How do you get a protein to hold on to a patch that is part grease and part charge? That is the problem posed by our target, a putative endonuclease from Bacteroidota. Its strands present hydrophobic side chains, while the loops and helices around them offer acids, bases and exposed backbone. A binder has to cover the greasy part without leaving polar groups buried and unpaired.

Here is the target: MYFVYIIFSTSHHRYYIGQTQDFDDRIIRHNSGYEKSTFPYRPWVLKCLITKTSRSEAMLLEKKLKNLNKQRLEMFIEKYGGRDEA

And here is our starting binder, a nanobody: EVQLVESGGGVVQPGGSLRLSCVASRITFRNRVVAWYRQTPGNQRDWLATIEFNDRTVYADSVKGRFTVSRDNAKNTVYLQMNSLRPEDTALYYCRDITRNYWGQGTLVTVSS

Computed backbone of the complex, before any changes:
């Protein structure tokens, strides 16, 4: 089981897309400074989490999402992601 | 202080059905990715199914077609409907809020003739 995730930097208003077999461990690593590419933009919050049963499906979705512009990525998040609480 | 409580486990014969419930307190399941796992003694917890933000569901091959996950936001509850149960489905069943890594205490399912 594989997770494809989209996280958002609340301080710098940017997205990061990745994949993992253990999202809990991975989000802690992003926010604890163990990941060079995401360290400067902490804190990160989850916007979308998609489960895939194979690595190849997860890799394909990750690649697709990374090629989307910001507008299209936000359309994806609106359809598949979490919503703000009232 | 956050609690997830599973219920609905019990003893059932092969081919039978059970519905498990996972009720949350202090959080709402509406904006959570929730998964079901099971564990047999001496083994790691095995992932079974996930319900995503938009209620899209994904299943492990071992349970696809037999198990169904659903969510009732009004009751703050996630369900696991288990049909066509087999002896190998005997395990302790857990729900997990993947978004914040909260786990329930588990409910025991025994499939035995």
């Amino acid at each position: 089981m594989y997770f494809v995730y989209i996280i958002f930097s609340t301080s710098h208003h940017r997205y990061y897309i990745g994949q993992t077999q253990d999202f809990d461990d991975r989000i802690i690593r992003h926010n604890s400074g163990y990941e060079k590419s995401t360290f400067p933009y902490r804190p990160w919050v989850l916007k979308c989490l998609i489960t895939k049963t194979s690595r190849s499906e997860a890799m394909l979705l990750e690649k697709k999402l990374k090629n989307l512009n910001k507008q299209r990525l936000e359309m994806f998040i609106e359809k598949y992601g979490g919503r703000d609480e009232a | 202080e956050v609690q997830l409580v599973e219920s609905g486990g019990g003893v059932v014969q092969p081919g039978g059905s059970l519905r498990l419930s996972c009720v949350a307190s202090r959080i709402t399941f509406r904006n959570r990715v929730v998964a079901w796992y099971r564990q047999t003694p001496g083994n790691q917890r095995d992932w079974l199914a996930t319900i995503e933000f938009n209620d899209r569901t994904v299943y492990a091959d071992s349970v696809k077609g037999r198990f169904t996950v659903s969510r009732d936001n009004a009751k703050n509850t996630v369900y696991l409907q288990m049909n066509s149960l087999r002896p190998e489905d005997t395990a302790l069943y857990y729900c997990r809020d993947i978004t914040r890594n909260y786990w329930g205490q588990g409910t025991l399912v025994t499939v035995s003739s």

Residues are numbered sequentially along each chain, with no antibody numbering scheme. Every structure and every effect on binding comes from prediction, so take them as informed guesses rather than measurements.

At the start, the binder's CDR2 lies along the target's strand from L46 to T51 and reaches Y80. CDR1 meets the target's L49 and R83, CDR3 meets its F3 and D24, and framework W47 rests on its M1, T51 and T53. Every swap is in the binder, and each mutant is compared with the best design so far, which I'll call the parent.

In the N54K mutant, the binder's predicted hold on the target is far stronger. This CDR2 asparagine hydrogen-bonds to the backbone of target K79 and packs on Y80. Lysine keeps Y80 but bonds to the backbone of E78 and G81, while binder N31 picks up target E85. A helix ends here, and a long, positive side chain plausibly suits its exposed carbonyls. This becomes the parent.

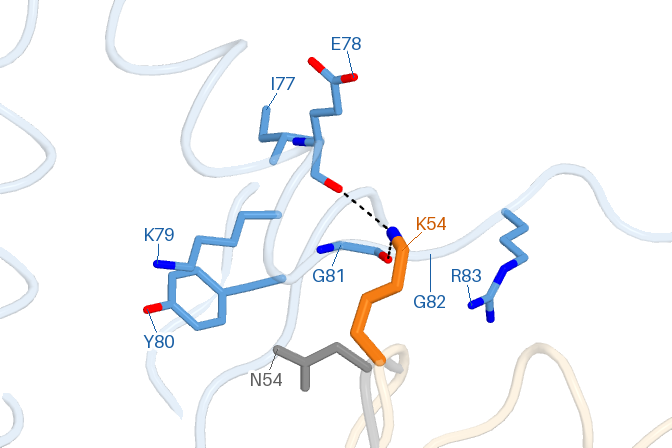
N54K near target E78, K79, Y80 and G81, with the old side chain gray, the new one orange and target residues blue. These views use one predicted model apiece and draw its polar contacts as dashes; the text follows the consensus of the predictions, so the two can differ.

The computed verdict on V58Y is much worsened binding. Valine, in CDR2, packs on target T51, and with tyrosine the binder finds no convincing pose. The likely trouble is a large ring in a space that fits a small side chain.

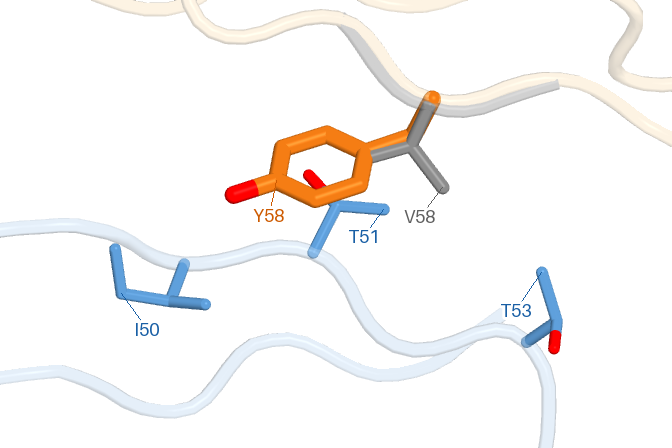
V58Y laid onto the parent's pose, beside target I50, T51 and T53.

When R32K, V58F and Y59G are modeled together, the complex is greatly destabilized, with no reliable arrangement. In the parent, binder R32 and Y59 only graze target E85 and T53, respectively. Another ring replacing the valine against target T51 is my suspect, although glycine could also loosen the binder's backbone.

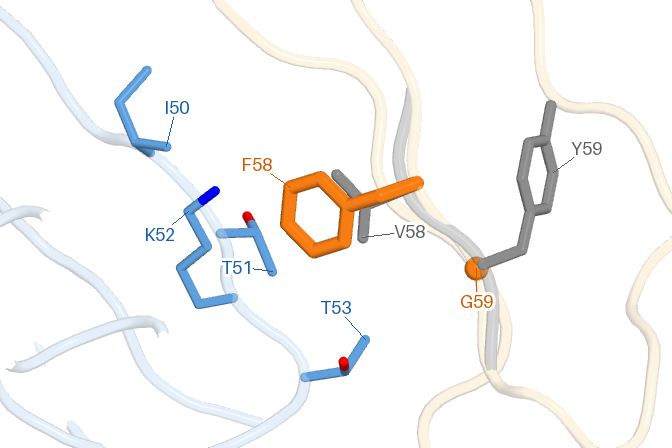
V58F and Y59G laid onto the parent's pose, near target I50, T51, K52 and T53.

The predicted consequence of T99I is preserved binding. In CDR3, threonine packs on target L46, and isoleucine extends that to F23 and D84. Binder R32 and R100 gain salt bridges to target D84, and R32 bonds to the backbone of E85, but binder F53 loses target L49. A richer set of contacts brings no clear gain, so the parent stays.

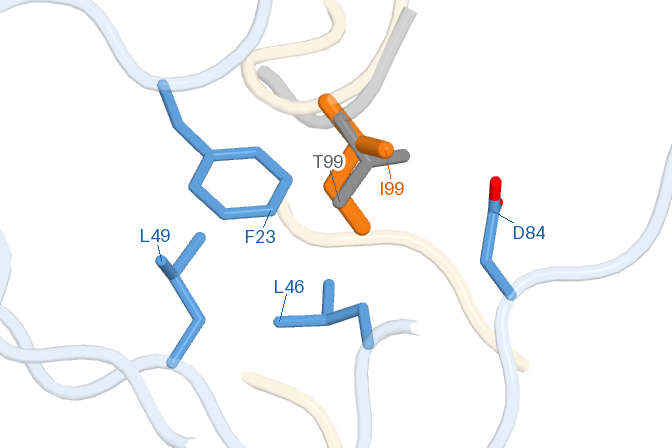
T99I among target F23, L46, L49 and D84.

With T28K, the modeled hold is essentially unchanged. Neither threonine nor lysine at this CDR1 position makes a lasting contact, and binder N31 slips off target E85. A charge with no partner presumably has little to offer, and we leave the swap behind.

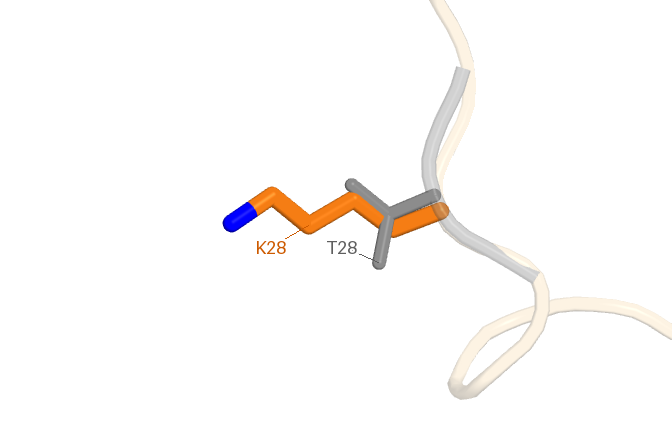
T28K, with no target residue near enough to be drawn.

For N31L, E52T and R96S together, the predicted verdict is much worse binding, and the pose becomes uncertain. Binder N31 normally bonds to the backbone of target R83, which a leucine side chain cannot do. Binder E52 packs on target I50 and hydrogen-bonds to T51, backbone included, and threonine may be too short for that. Binder R96 only brushes target D22. We can't divide the blame.

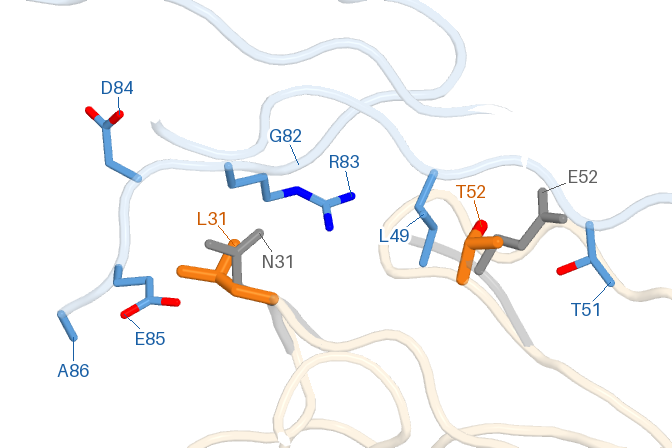
E52T and N31L laid onto the parent's pose, near target L49, T51 and G82 through A86.

When F53M is modeled, the complex is about as stable as before. This CDR2 phenylalanine lies against target L46, C48, L49, G81 and G82. Methionine keeps L46 and the glycines, trading the others for K47. Elsewhere, binder T99 reaches target F23 and binder R100 pairs with target D84, while the N31 contact with target E85 and an E52 bond to target T51 go. A long, flexible hydrophobe can apparently stand in for the ring, but we keep phenylalanine.

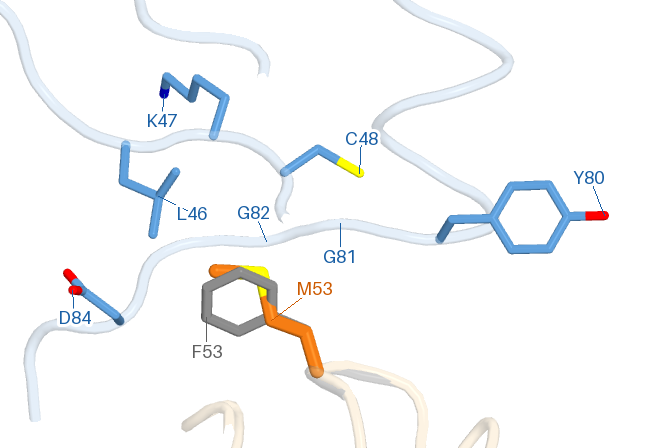
F53M among target L46, K47, C48, G81 and G82.

The consequence of F53L is sharply weakened binding in the prediction, with no dependable pose. Leucine is hydrophobic too, so greasiness alone is not enough. Shorter and branched, it probably cannot span the gap from the target's strand to its glycines as phenylalanine and methionine do.

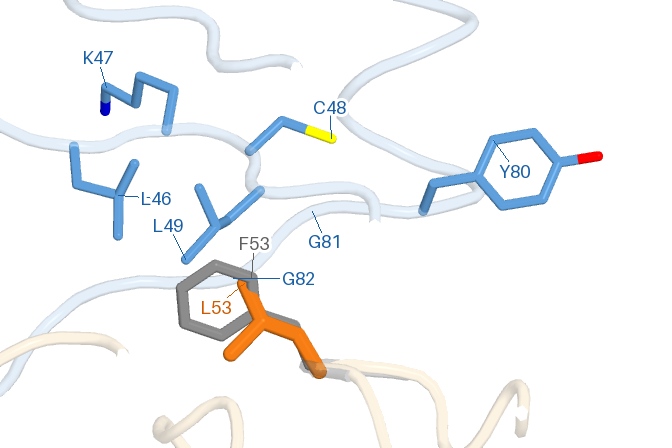
F53L beside target L46 through L49, Y80, G81 and G82.

In the mutant combining N31H, F53T and V58Y, the predicted hold is far weaker, and the binder has no settled position. V58Y is damaging even alone, and threonine offers less reach than leucine at 53. We learn nothing separate about histidine replacing the asparagine against target R83.

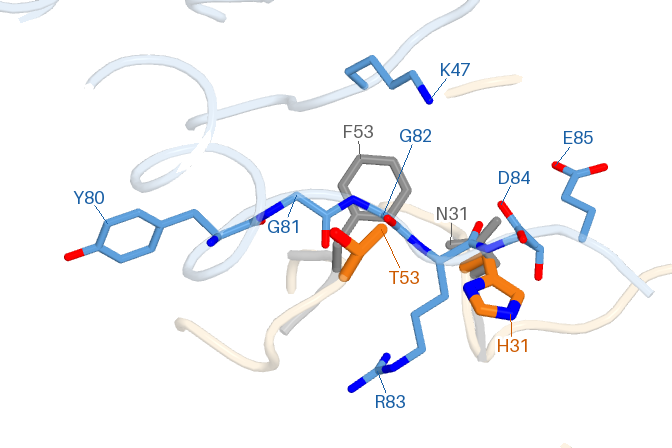
F53T and N31H laid onto the parent's pose, near target K47 and Y80 through E85.

The computed verdict on R56Q is worsened binding. This CDR2 arginine sits near target K52, so you might expect relief from removing a like charge. But glutamine makes no persistent contact, and binder E52 loses a hydrogen bond to target T51, although binder Y37 gains target M1. Perhaps arginine helps position the neighboring glutamate.

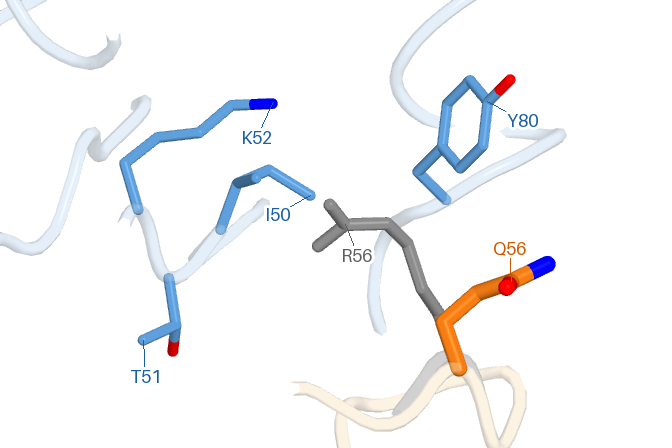
R56Q near target I50, T51, K52 and Y80.

When T28K, N31W and T99I are modeled together, the complex is stabilized. Binder K28 now packs on target E85. Tryptophan at 31 gives up asparagine's backbone bond and its contact with target G82, but lays a broad surface against R83 and E85. Binder I99 adds target F23 to L46, binder N101 gains a hydrogen bond to target D22, and binder F53 loses target L49. T28K and T99I are each neutral alone, so tryptophan may contribute directly or help them engage. All three go into the new parent.

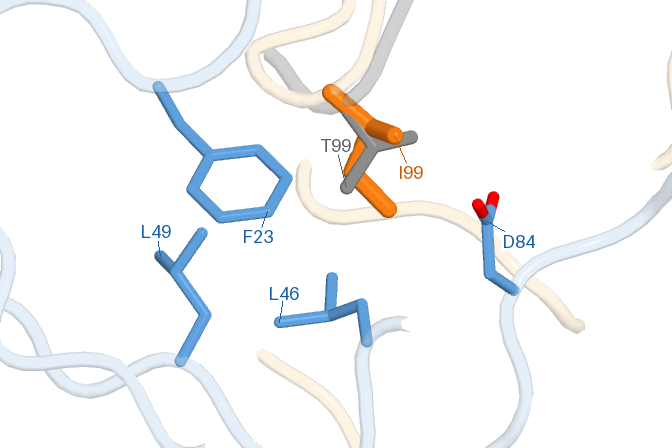
T99I, one of this mutant's swaps, with target F23, L46, L49 and D84.

The predicted consequence of the reversal K28T is weakened binding. Threonine scarcely reaches target E85, and binder N101 loses its bond to target D22. So lysine does count in this setting, plausibly because its long, positive side chain now has an acid within reach. It stays.

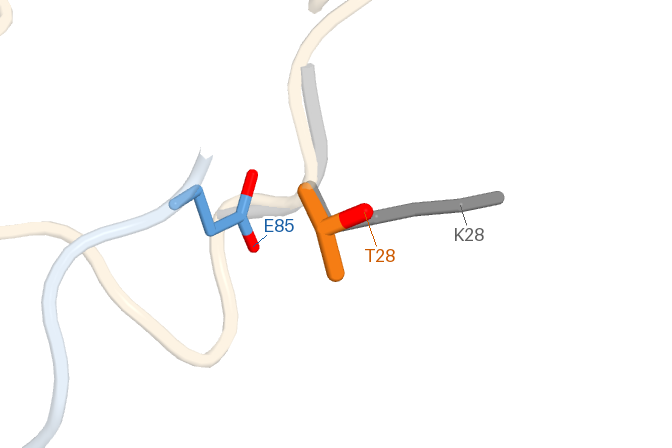
K28T beside target E85.

In the V33I mutant, the modeled hold is weaker. Both side chains pack on target L49 from CDR1, but with isoleucine, binder K28 loses target E85. The extra carbon may nudge the loop away from a fit that is already snug.

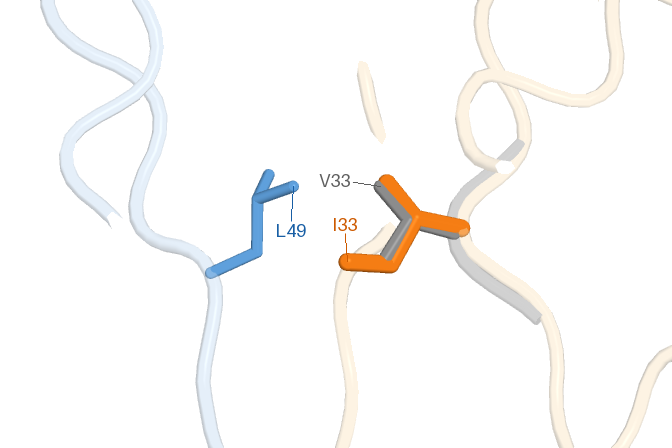
V33I against target L49.

For R32F, F53Y and R100Y together, the computed verdict is much worse binding, with no trustworthy pose. Binder R32 only skims target E85, but binder R100, in CDR3, forms a salt bridge with target D24 that tyrosine cannot replace. Tyrosine at 53 also brings a hydroxyl into a closely packed spot. Any of these could contribute.

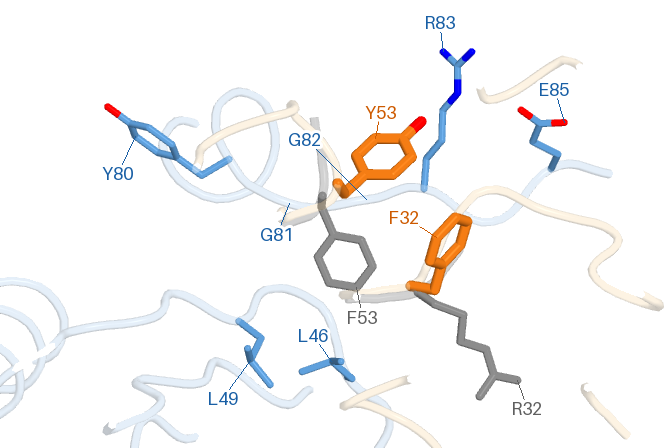
F53Y and R32F near target L46, L49, Y80 through R83, and E85.

When F53Y, Y59T and R100M are modeled, the complex is greatly destabilized and again lacks a credible pose. Binder Y59 has only a glancing contact with target T53. As in the previous mutant, the hydroxyl at 53 arrives just as the salt bridge to target D24 is removed, so both are suspects and neither is isolated.

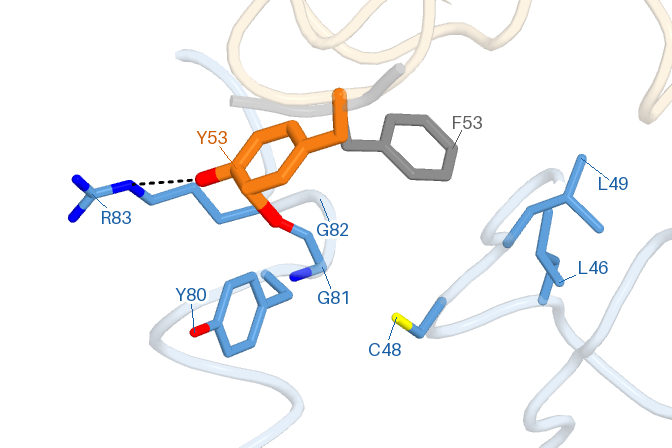
F53Y among target L46, C48, L49 and Y80 through R83.

The consequence of F53L in the current parent is sharply weakened predicted binding, and this time we have a pose to inspect. Leucine keeps target G81 and G82 but lets go of L46 and C48, which supports the argument about reach. Binder K54 now packs on target K79 and G81 but loses its bond to the G81 backbone, and binder K28 and W31 both leave target E85.

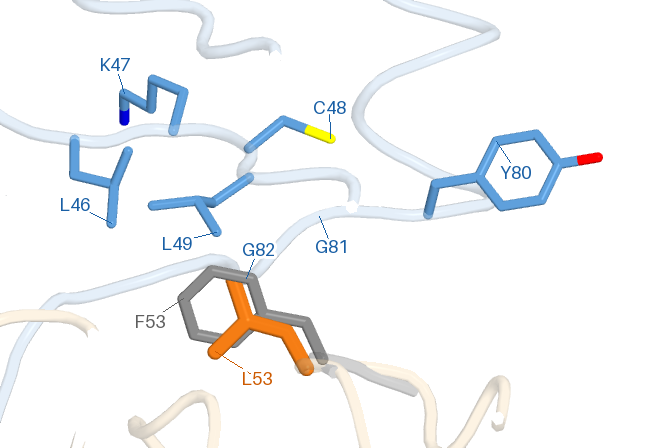
F53L near target L46 through L49 and Y80 through G82.

With K54G, I99L and N101H, the predicted hold is far weaker, and no clear pose emerges. Glycine removes the side chain that bonds to the backbone of target E78 and G81 and packs on Y80. Leucine changes the shape against target F23 and L46, and histidine may disturb the contacts with target D22 and D24. Losing lysine is a plausible cause, but the swaps can't be separated.

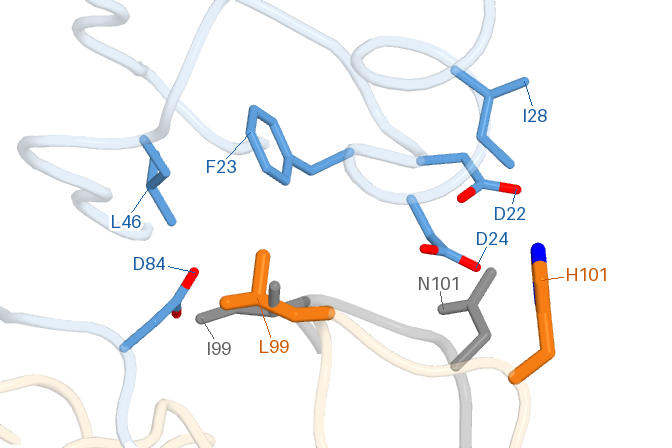
I99L and N101H near target D22, F23, D24, I28, L46 and D84.

That leaves the mutant carrying T28K, N31W, N54K and T99I as our best design. It is predicted to bind far better than the start, and its interface is modeled with confidence.

Its sequence is: EVQLVESGGGVVQPGGSLRLSCVASRIKFRWRVVAWYRQTPGNQRDWLATIEFKDRTVYADSVKGRFTVSRDNAKNTVYLQMNSLRPEDTALYYCRDIIRNYWGQGTLVTVSS

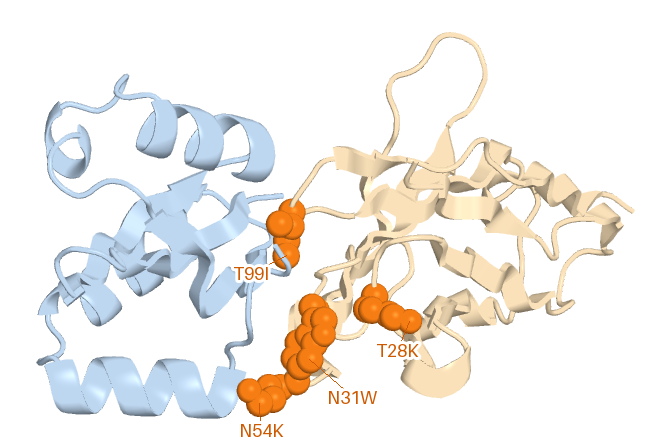
The whole final complex, with the target pale blue, the binder pale orange and the side chains that differ from the start as orange spheres.

So what does this target want? The predictions favor a hydrophobe at binder position 53 that spans from the target's L46 to its glycines: phenylalanine, with methionine tolerated. Next door, they favor lysine at 54 for the backbone of target E78 and G81. Compact valines suit positions 33 and 58, against target L49 and T51. Around the edge, the favored combination puts K28 and W31 against target E85 and I99 against target F23 and L46.

It also looks prudent to keep binder E52 bonded to target T51, and binder R100 and N101 facing the acids D22 and D24, although those positions are only tested alongside other swaps. The predictions argue against leucine at 53, a ring at 58, extra bulk at 33, and trading R56 for glutamine just because a like charge is nearby.